Scientist: The target is the protein GrpE from the Microgenomates group.

Target sequence: MAREVKKGKRDLELQLARALADYDNLVKRASKEREEVVLRATKGFVEDLLPVVDSLERAQEHLKDKGFEMALSSLGQVLRNHGVEEIAVSTGNKFDAGIHEAGAVVNGGKDGTIAGVLAKGYRWKDGTVLRPVKVQVYGEKPEKEDEIERELERGDYA

Starting binder: MREILPFIREIFIPLFKLLEYIESNGGAPFSDAVFRIVFNAVEFMSKKYNDVLREYLRRRRRRRRR

Colleague: All structures and outcomes here are computed predictions, and none rests on a binding measurement.

Scientist: The first step is P14A+E20S+F30V+K48R. In the binder, P14 touches target S74 and L75, E20 has no steady partner, F30 meets target L63, and K48 forms a salt bridge with target D48. What happens?

Colleague: The set outperforms the start in silico and becomes the running best. A14 keeps target L75, S20 grazes target K9, V30 loses steady contact, and R48 preserves the salt bridge. Replacing proline may steady the first helix, though no change can be credited separately.

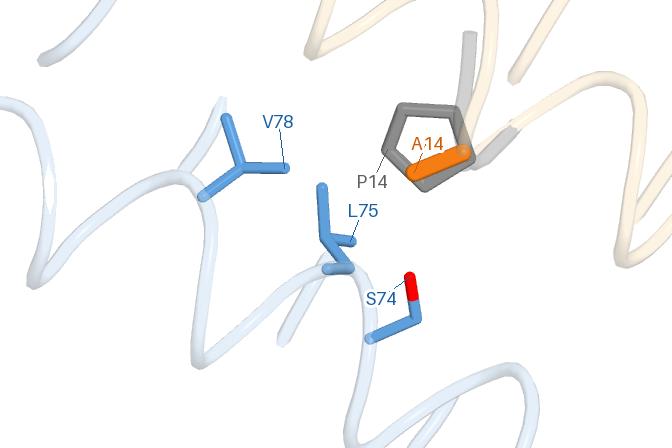
P14A near target S74, L75 and V78, with the old side chain gray, the new one orange and target residues blue. Here and below, any dashes link polar atoms that lie close in one sampled model; a bond that most other predictions lack is treated as absent in the text.

Scientist: What about Y21E? The tyrosine hydrogen-bonds to target D65 and lies against G67 and F68.

Colleague: It is expected to hurt and is dropped. No reliable binding position emerges. Glutamate probably suits this spot poorly because it removes the ring and puts a negative charge near an aspartate.

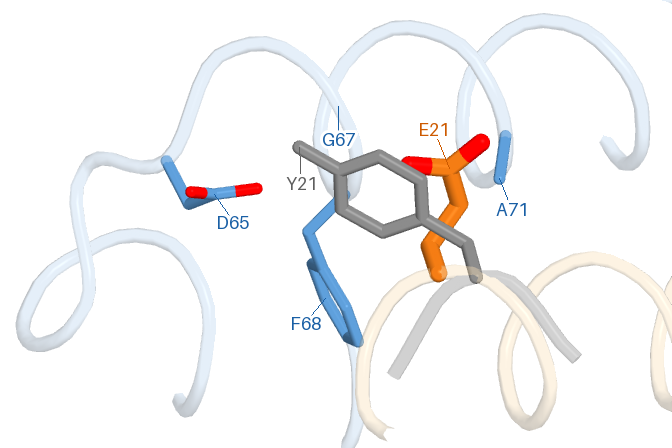
Y21E beside target D65, G67 and F68.

Scientist: Next is F7Y+F16E. Binder F7 sits among target V46, V78, L79, H82, V84 and W124, while F16 touches target L12, E13 and L16.

Colleague: That pair is predicted to be very damaging, so it is discarded. The model cannot place the binder with confidence. Both changes bring polar groups to largely greasy surfaces, and either could be responsible.

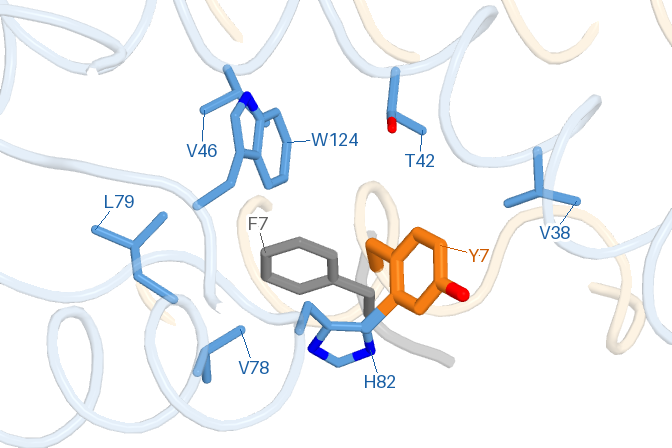
F7Y among target V46, V78, L79 and H82.

Scientist: And I4Y+I8H+L18W+Y21I? On the target, I4 contacts V38, L39 and T42; I8 contacts F45; L18 contacts F68, A71 and L72; and Y21 holds the D65 site.

Colleague: It underperforms badly in silico, with no dependable arrangement, and the running best stands. Larger rings may crowd the first helix's binding face, and isoleucine cannot make tyrosine's hydrogen bond.

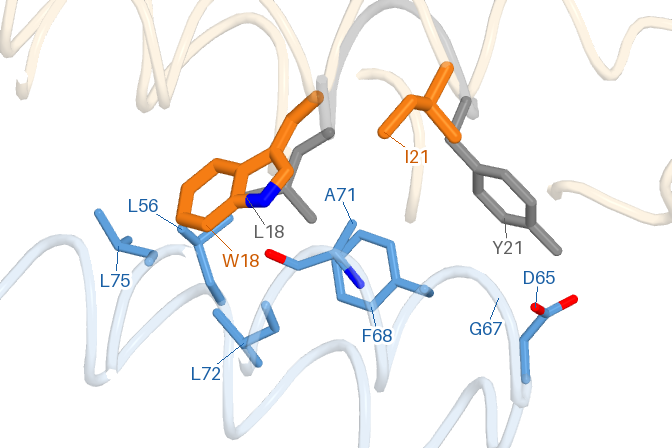
L18W and Y21I laid onto the earlier pose, near target D65, F68 and L72.

Scientist: Now I4L+R59V. Binder I4 still meets target V38, L39 and T42, and R59 lies near the similarly charged target R40.

Colleague: These are predicted to stabilize the complex and are carried forward. L4 keeps the same partners, and V59 rests against target V37. Trading repulsion for a nonpolar contact is a plausible reason, although leucine may contribute too.

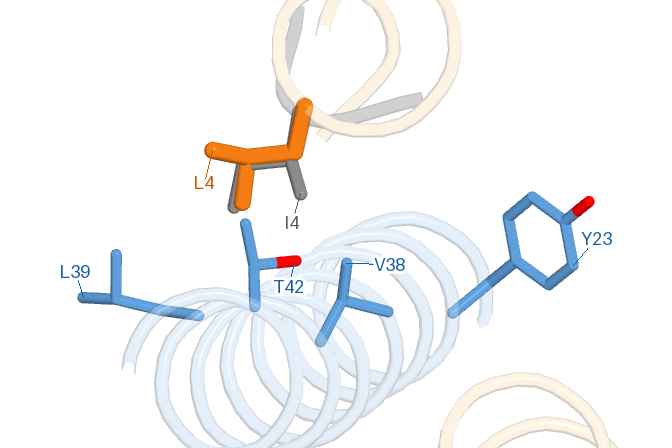
I4L beside target V38, L39 and T42.

Scientist: How does A14Y fare? The alanine touches target L75.

Colleague: It is predicted to be strongly harmful, so alanine stays. Tyrosine meets target S74 and V78 instead, while binder F12 loses target F45 and binder L18 loses target L72. The ring seems too bulky to let the helix sit as before.

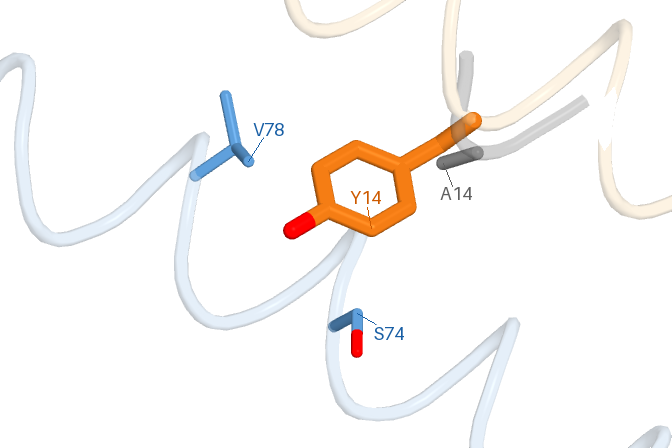
A14Y near target S74 and V78.

Scientist: Consider I37M+M45Q, on the second helix. I37 touches target S55, and M45 lies against target F45, D48, L49 and V52.

Colleague: Together they are expected to hurt a great deal and are set aside. The binder's placement becomes uncertain. Glutamine's polar amide may fit poorly on that mostly hydrophobic patch, but I37M could also matter.

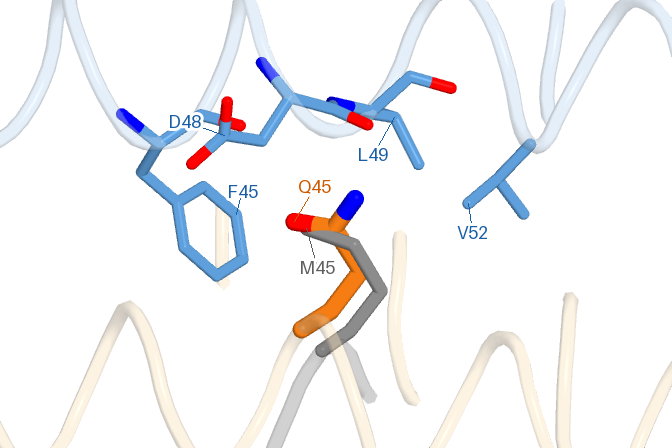
M45Q laid onto the earlier pose, near target F45, D48, L49 and V52.

Scientist: What of I8H+I11W+L18W+E55W? On the target, I8 meets T42 and F45, I11 meets L49, L18 meets F68, A71 and L72, and E55 just brushes V37.

Colleague: The predictions show a severe destabilization and no trustworthy complex, so nothing is kept. Crowding is a reasonable guess, with so many rings replacing smaller side chains.

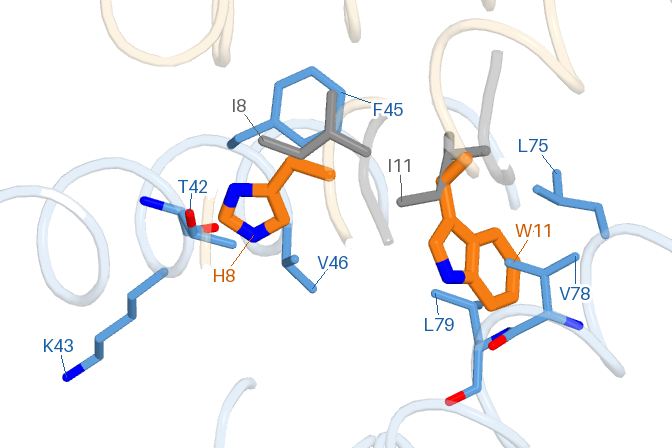
I11W and I8H laid onto the earlier pose, near target T42, F45 and L75.

Scientist: Y21E comes up again, on the present running best. Tyrosine still contacts target D65, G67 and F68.

Colleague: It underperforms in silico and is dropped. This time the model shows E21 touching target G67 and lying close to D65, without the hydrogen bond or the F68 contact. That supports the idea of charge repulsion and lost packing.

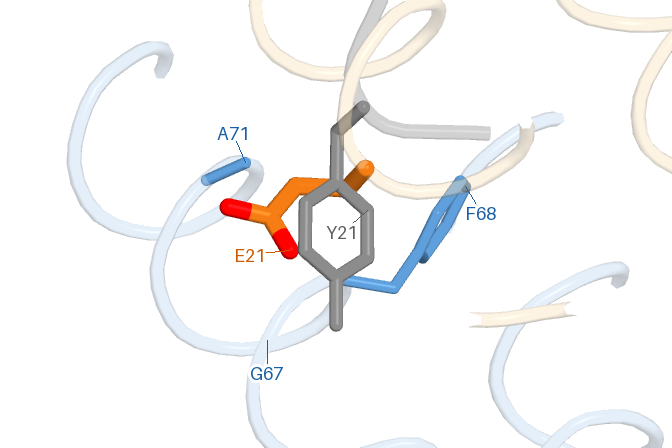
Y21E near target G67, F68 and A71.

Scientist: Then M45A, where the methionine covers target F45, D48, L49 and V52?

Colleague: This change is predicted to be advantageous and gives a new running best. Alanine makes no steady contact, but the binder shifts: L4 gains target A41 and F45 while losing L39, and F7 gains target T42. Perhaps a long side chain here obstructs a better fit, which could also apply to the earlier glutamine.

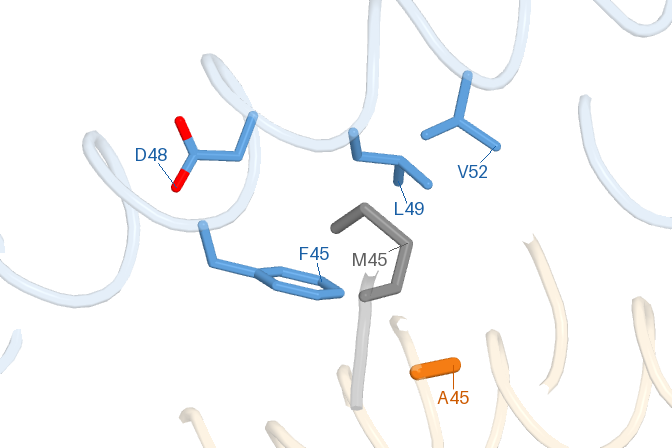
M45A beside target F45, D48, L49 and V52.

Scientist: Next, R2E+L4Y+E10H+F44L. Binder R2 and E10 touch target H82, E10 with a hydrogen bond. L4 meets target A41, T42 and F45, and F44 covers target F45, D48, L49 and V52.

Colleague: The combination is predicted to be highly damaging and is abandoned. With no credible placement, the cause is unclear. It alters the hydrogen-bonding residue and reshapes hydrophobic contacts on both helices.

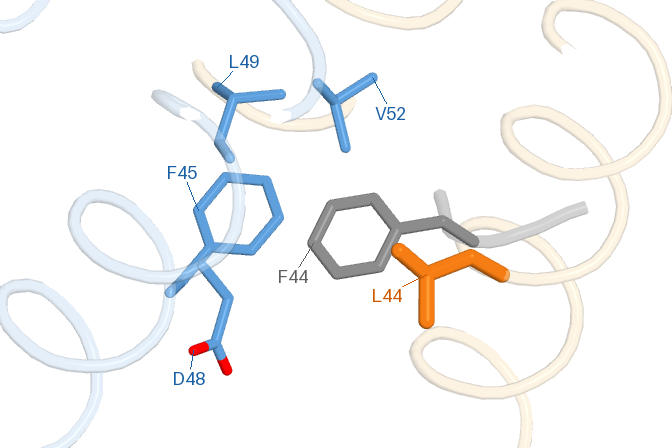
F44L laid onto the earlier pose, near target F45, D48, L49 and V52.

Scientist: And P6T+F7I+V34L+F44K? P6 has no steady partner. F7 sits among target T42, F45, V46, V78, L79 and H82, V34 touches target A59 and L63, and F44 covers the patch around target L49.

Colleague: It falls far short of the running best in silico and is not retained. The predicted geometry is unreliable. Losing both phenylalanines, one to a charged lysine, may strip away too much hydrophobic contact.

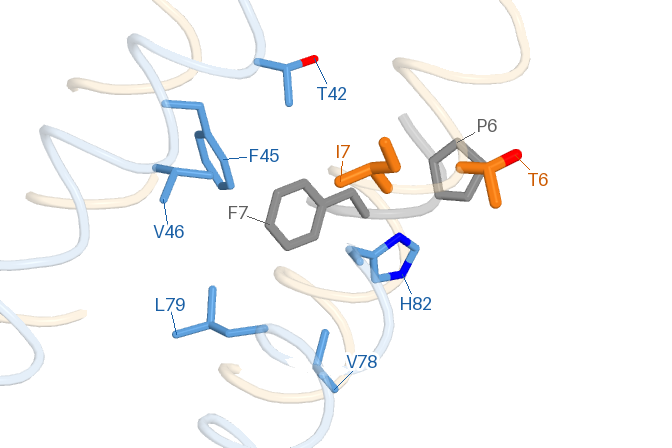
F7I and P6T near target T42, F45, V78 and H82.

Scientist: What about F7H+F44W, with those phenylalanines starting from the same contacts?

Colleague: They are predicted to destabilize the complex sharply, so both phenylalanines remain. No clear binding mode appears. Aromatic character alone seems insufficient: histidine is more polar and tryptophan is larger.

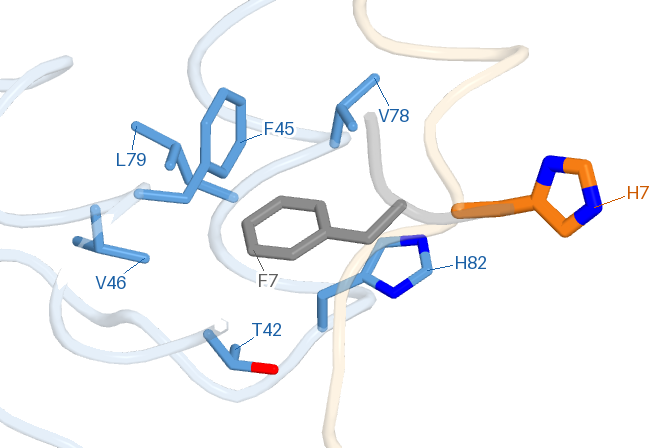
F7H laid onto the earlier pose, among target F45, V46, V78 and H82.

Scientist: Now F44A+R60K. F44 lies on target F45, D48, L49 and V52, whereas R60 has no lasting contact.

Colleague: This is expected to hurt greatly and is discarded. The model finds no convincing placement. Losing the ring is the likelier cause, since R60K is conservative, but neither change is tested alone.

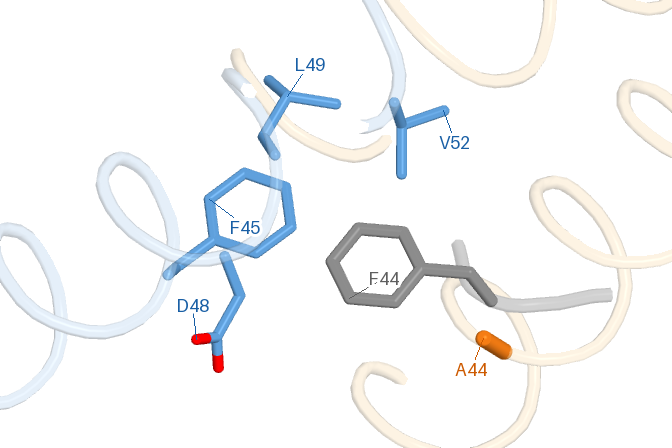
F44A laid onto the earlier pose, near target F45, D48, L49 and V52.

Scientist: How about I11W by itself? The isoleucine sits between target F45, L49, L75 and V78.

Colleague: That single change is predicted to be severely harmful and is left behind. It prevents any confident placement, suggesting that this hydrophobic site lacks room for tryptophan.

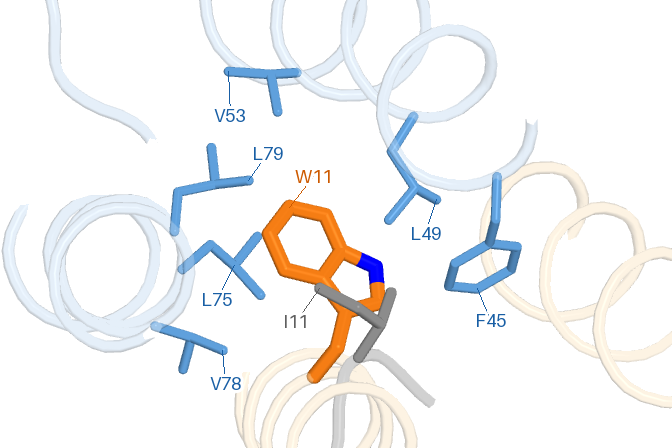
I11W among target F45, L49, L75 and V78.

Scientist: And I11V+V34T? I11 has those same neighbors, and V34 touches target A59 and L63.

Colleague: The pair is predicted to be helpful and becomes the running best. V11 keeps target F45, L49 and L75 but loses V78, and T34 only skims target A59 and F68. A compact residue may suit position 11, though the contacts don't explain the gain or assign the credit.

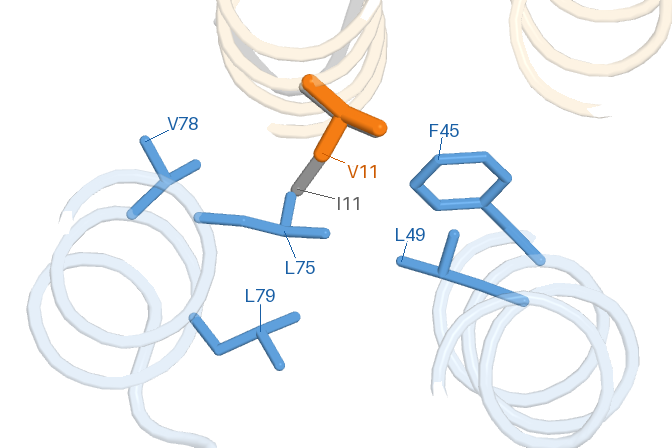
I11V among target F45, L49, L75 and V78.

Scientist: Next is V42I+R63E. Neither binder residue has a steady target contact.

Colleague: It underperforms by a wide margin in silico and is dropped. I42 still has no steady partner, E63 forms a salt bridge with target R34, and the binder shifts. The new bridge may favor a poorer arrangement, but the contacts leave the cause open.

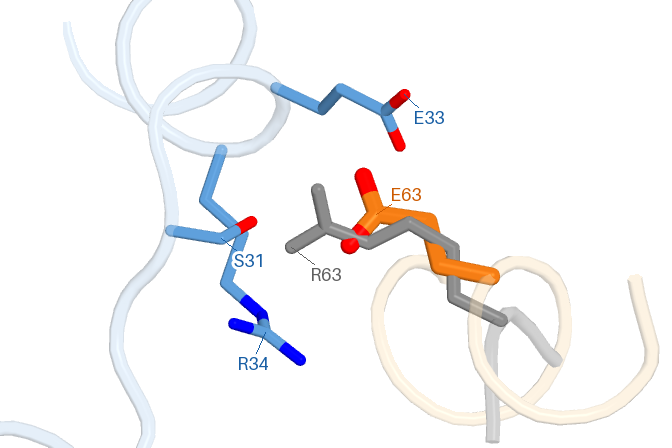
R63E near target S31, E33 and R34.

Scientist: What does I22A do? The isoleucine rests against target F68.

Colleague: It is predicted to be very damaging, so isoleucine stays. Alanine loses that contact and the binder moves, with I37 losing target L56 and F44 losing target F45 and L49. I22 probably helps hold the whole binder in position.

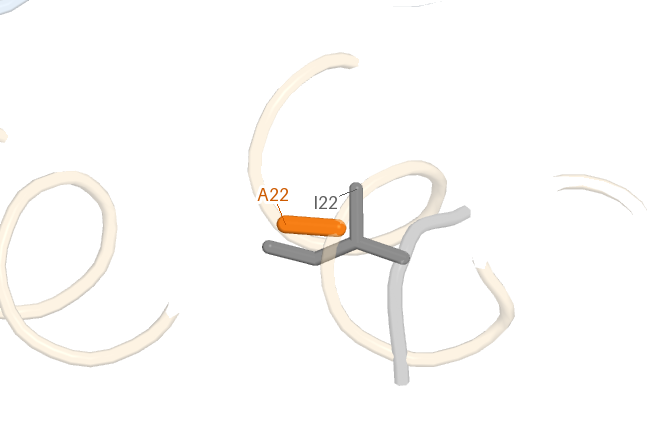
I22A, with no target residue close enough to be drawn.

Scientist: Which design is best overall?

Colleague: The one from the I11V+V34T step, which also carries P14A+E20S+F30V+K48R, I4L+R59V and M45A. It far outperforms the start in silico, with a confidently predicted interface.

Final binder: MRELLPFIREVFIALFKLLSYIESNGGAPVSDATFRIVFNAVEFASKRYNDVLREYLRVRRRRRRR

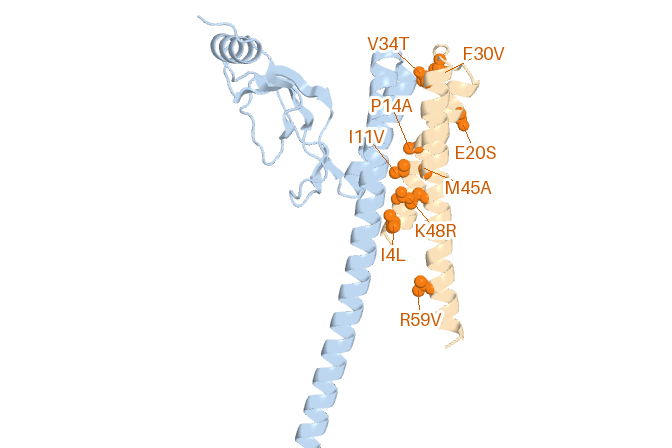
The final complex, with the target pale blue, the binder pale orange and side chains that differ from the start as orange spheres.

Scientist: So what does this target want from a binder?

Colleague: The predictions favor closely fitted hydrophobic side chains against its helices. Binder L4, F7, I8 and V11 surround target F45, with F7 also reaching target V46, V78 and L79. Binder F44 covers target F45, L49 and V52, while binder L18, Y21, I22 and V38 gather around target F68. The polar contacts pair binder E10 with target H82, Y21 with target D65, and R48 with target D48.

They also favor small residues at binder positions 14 and 45 and a compact aliphatic one at 11. They argue against large rings at 11 or 14, negative charge at 21 and trimming I22. Replacing F7 or F44 also looks risky, although that evidence comes only from combined changes.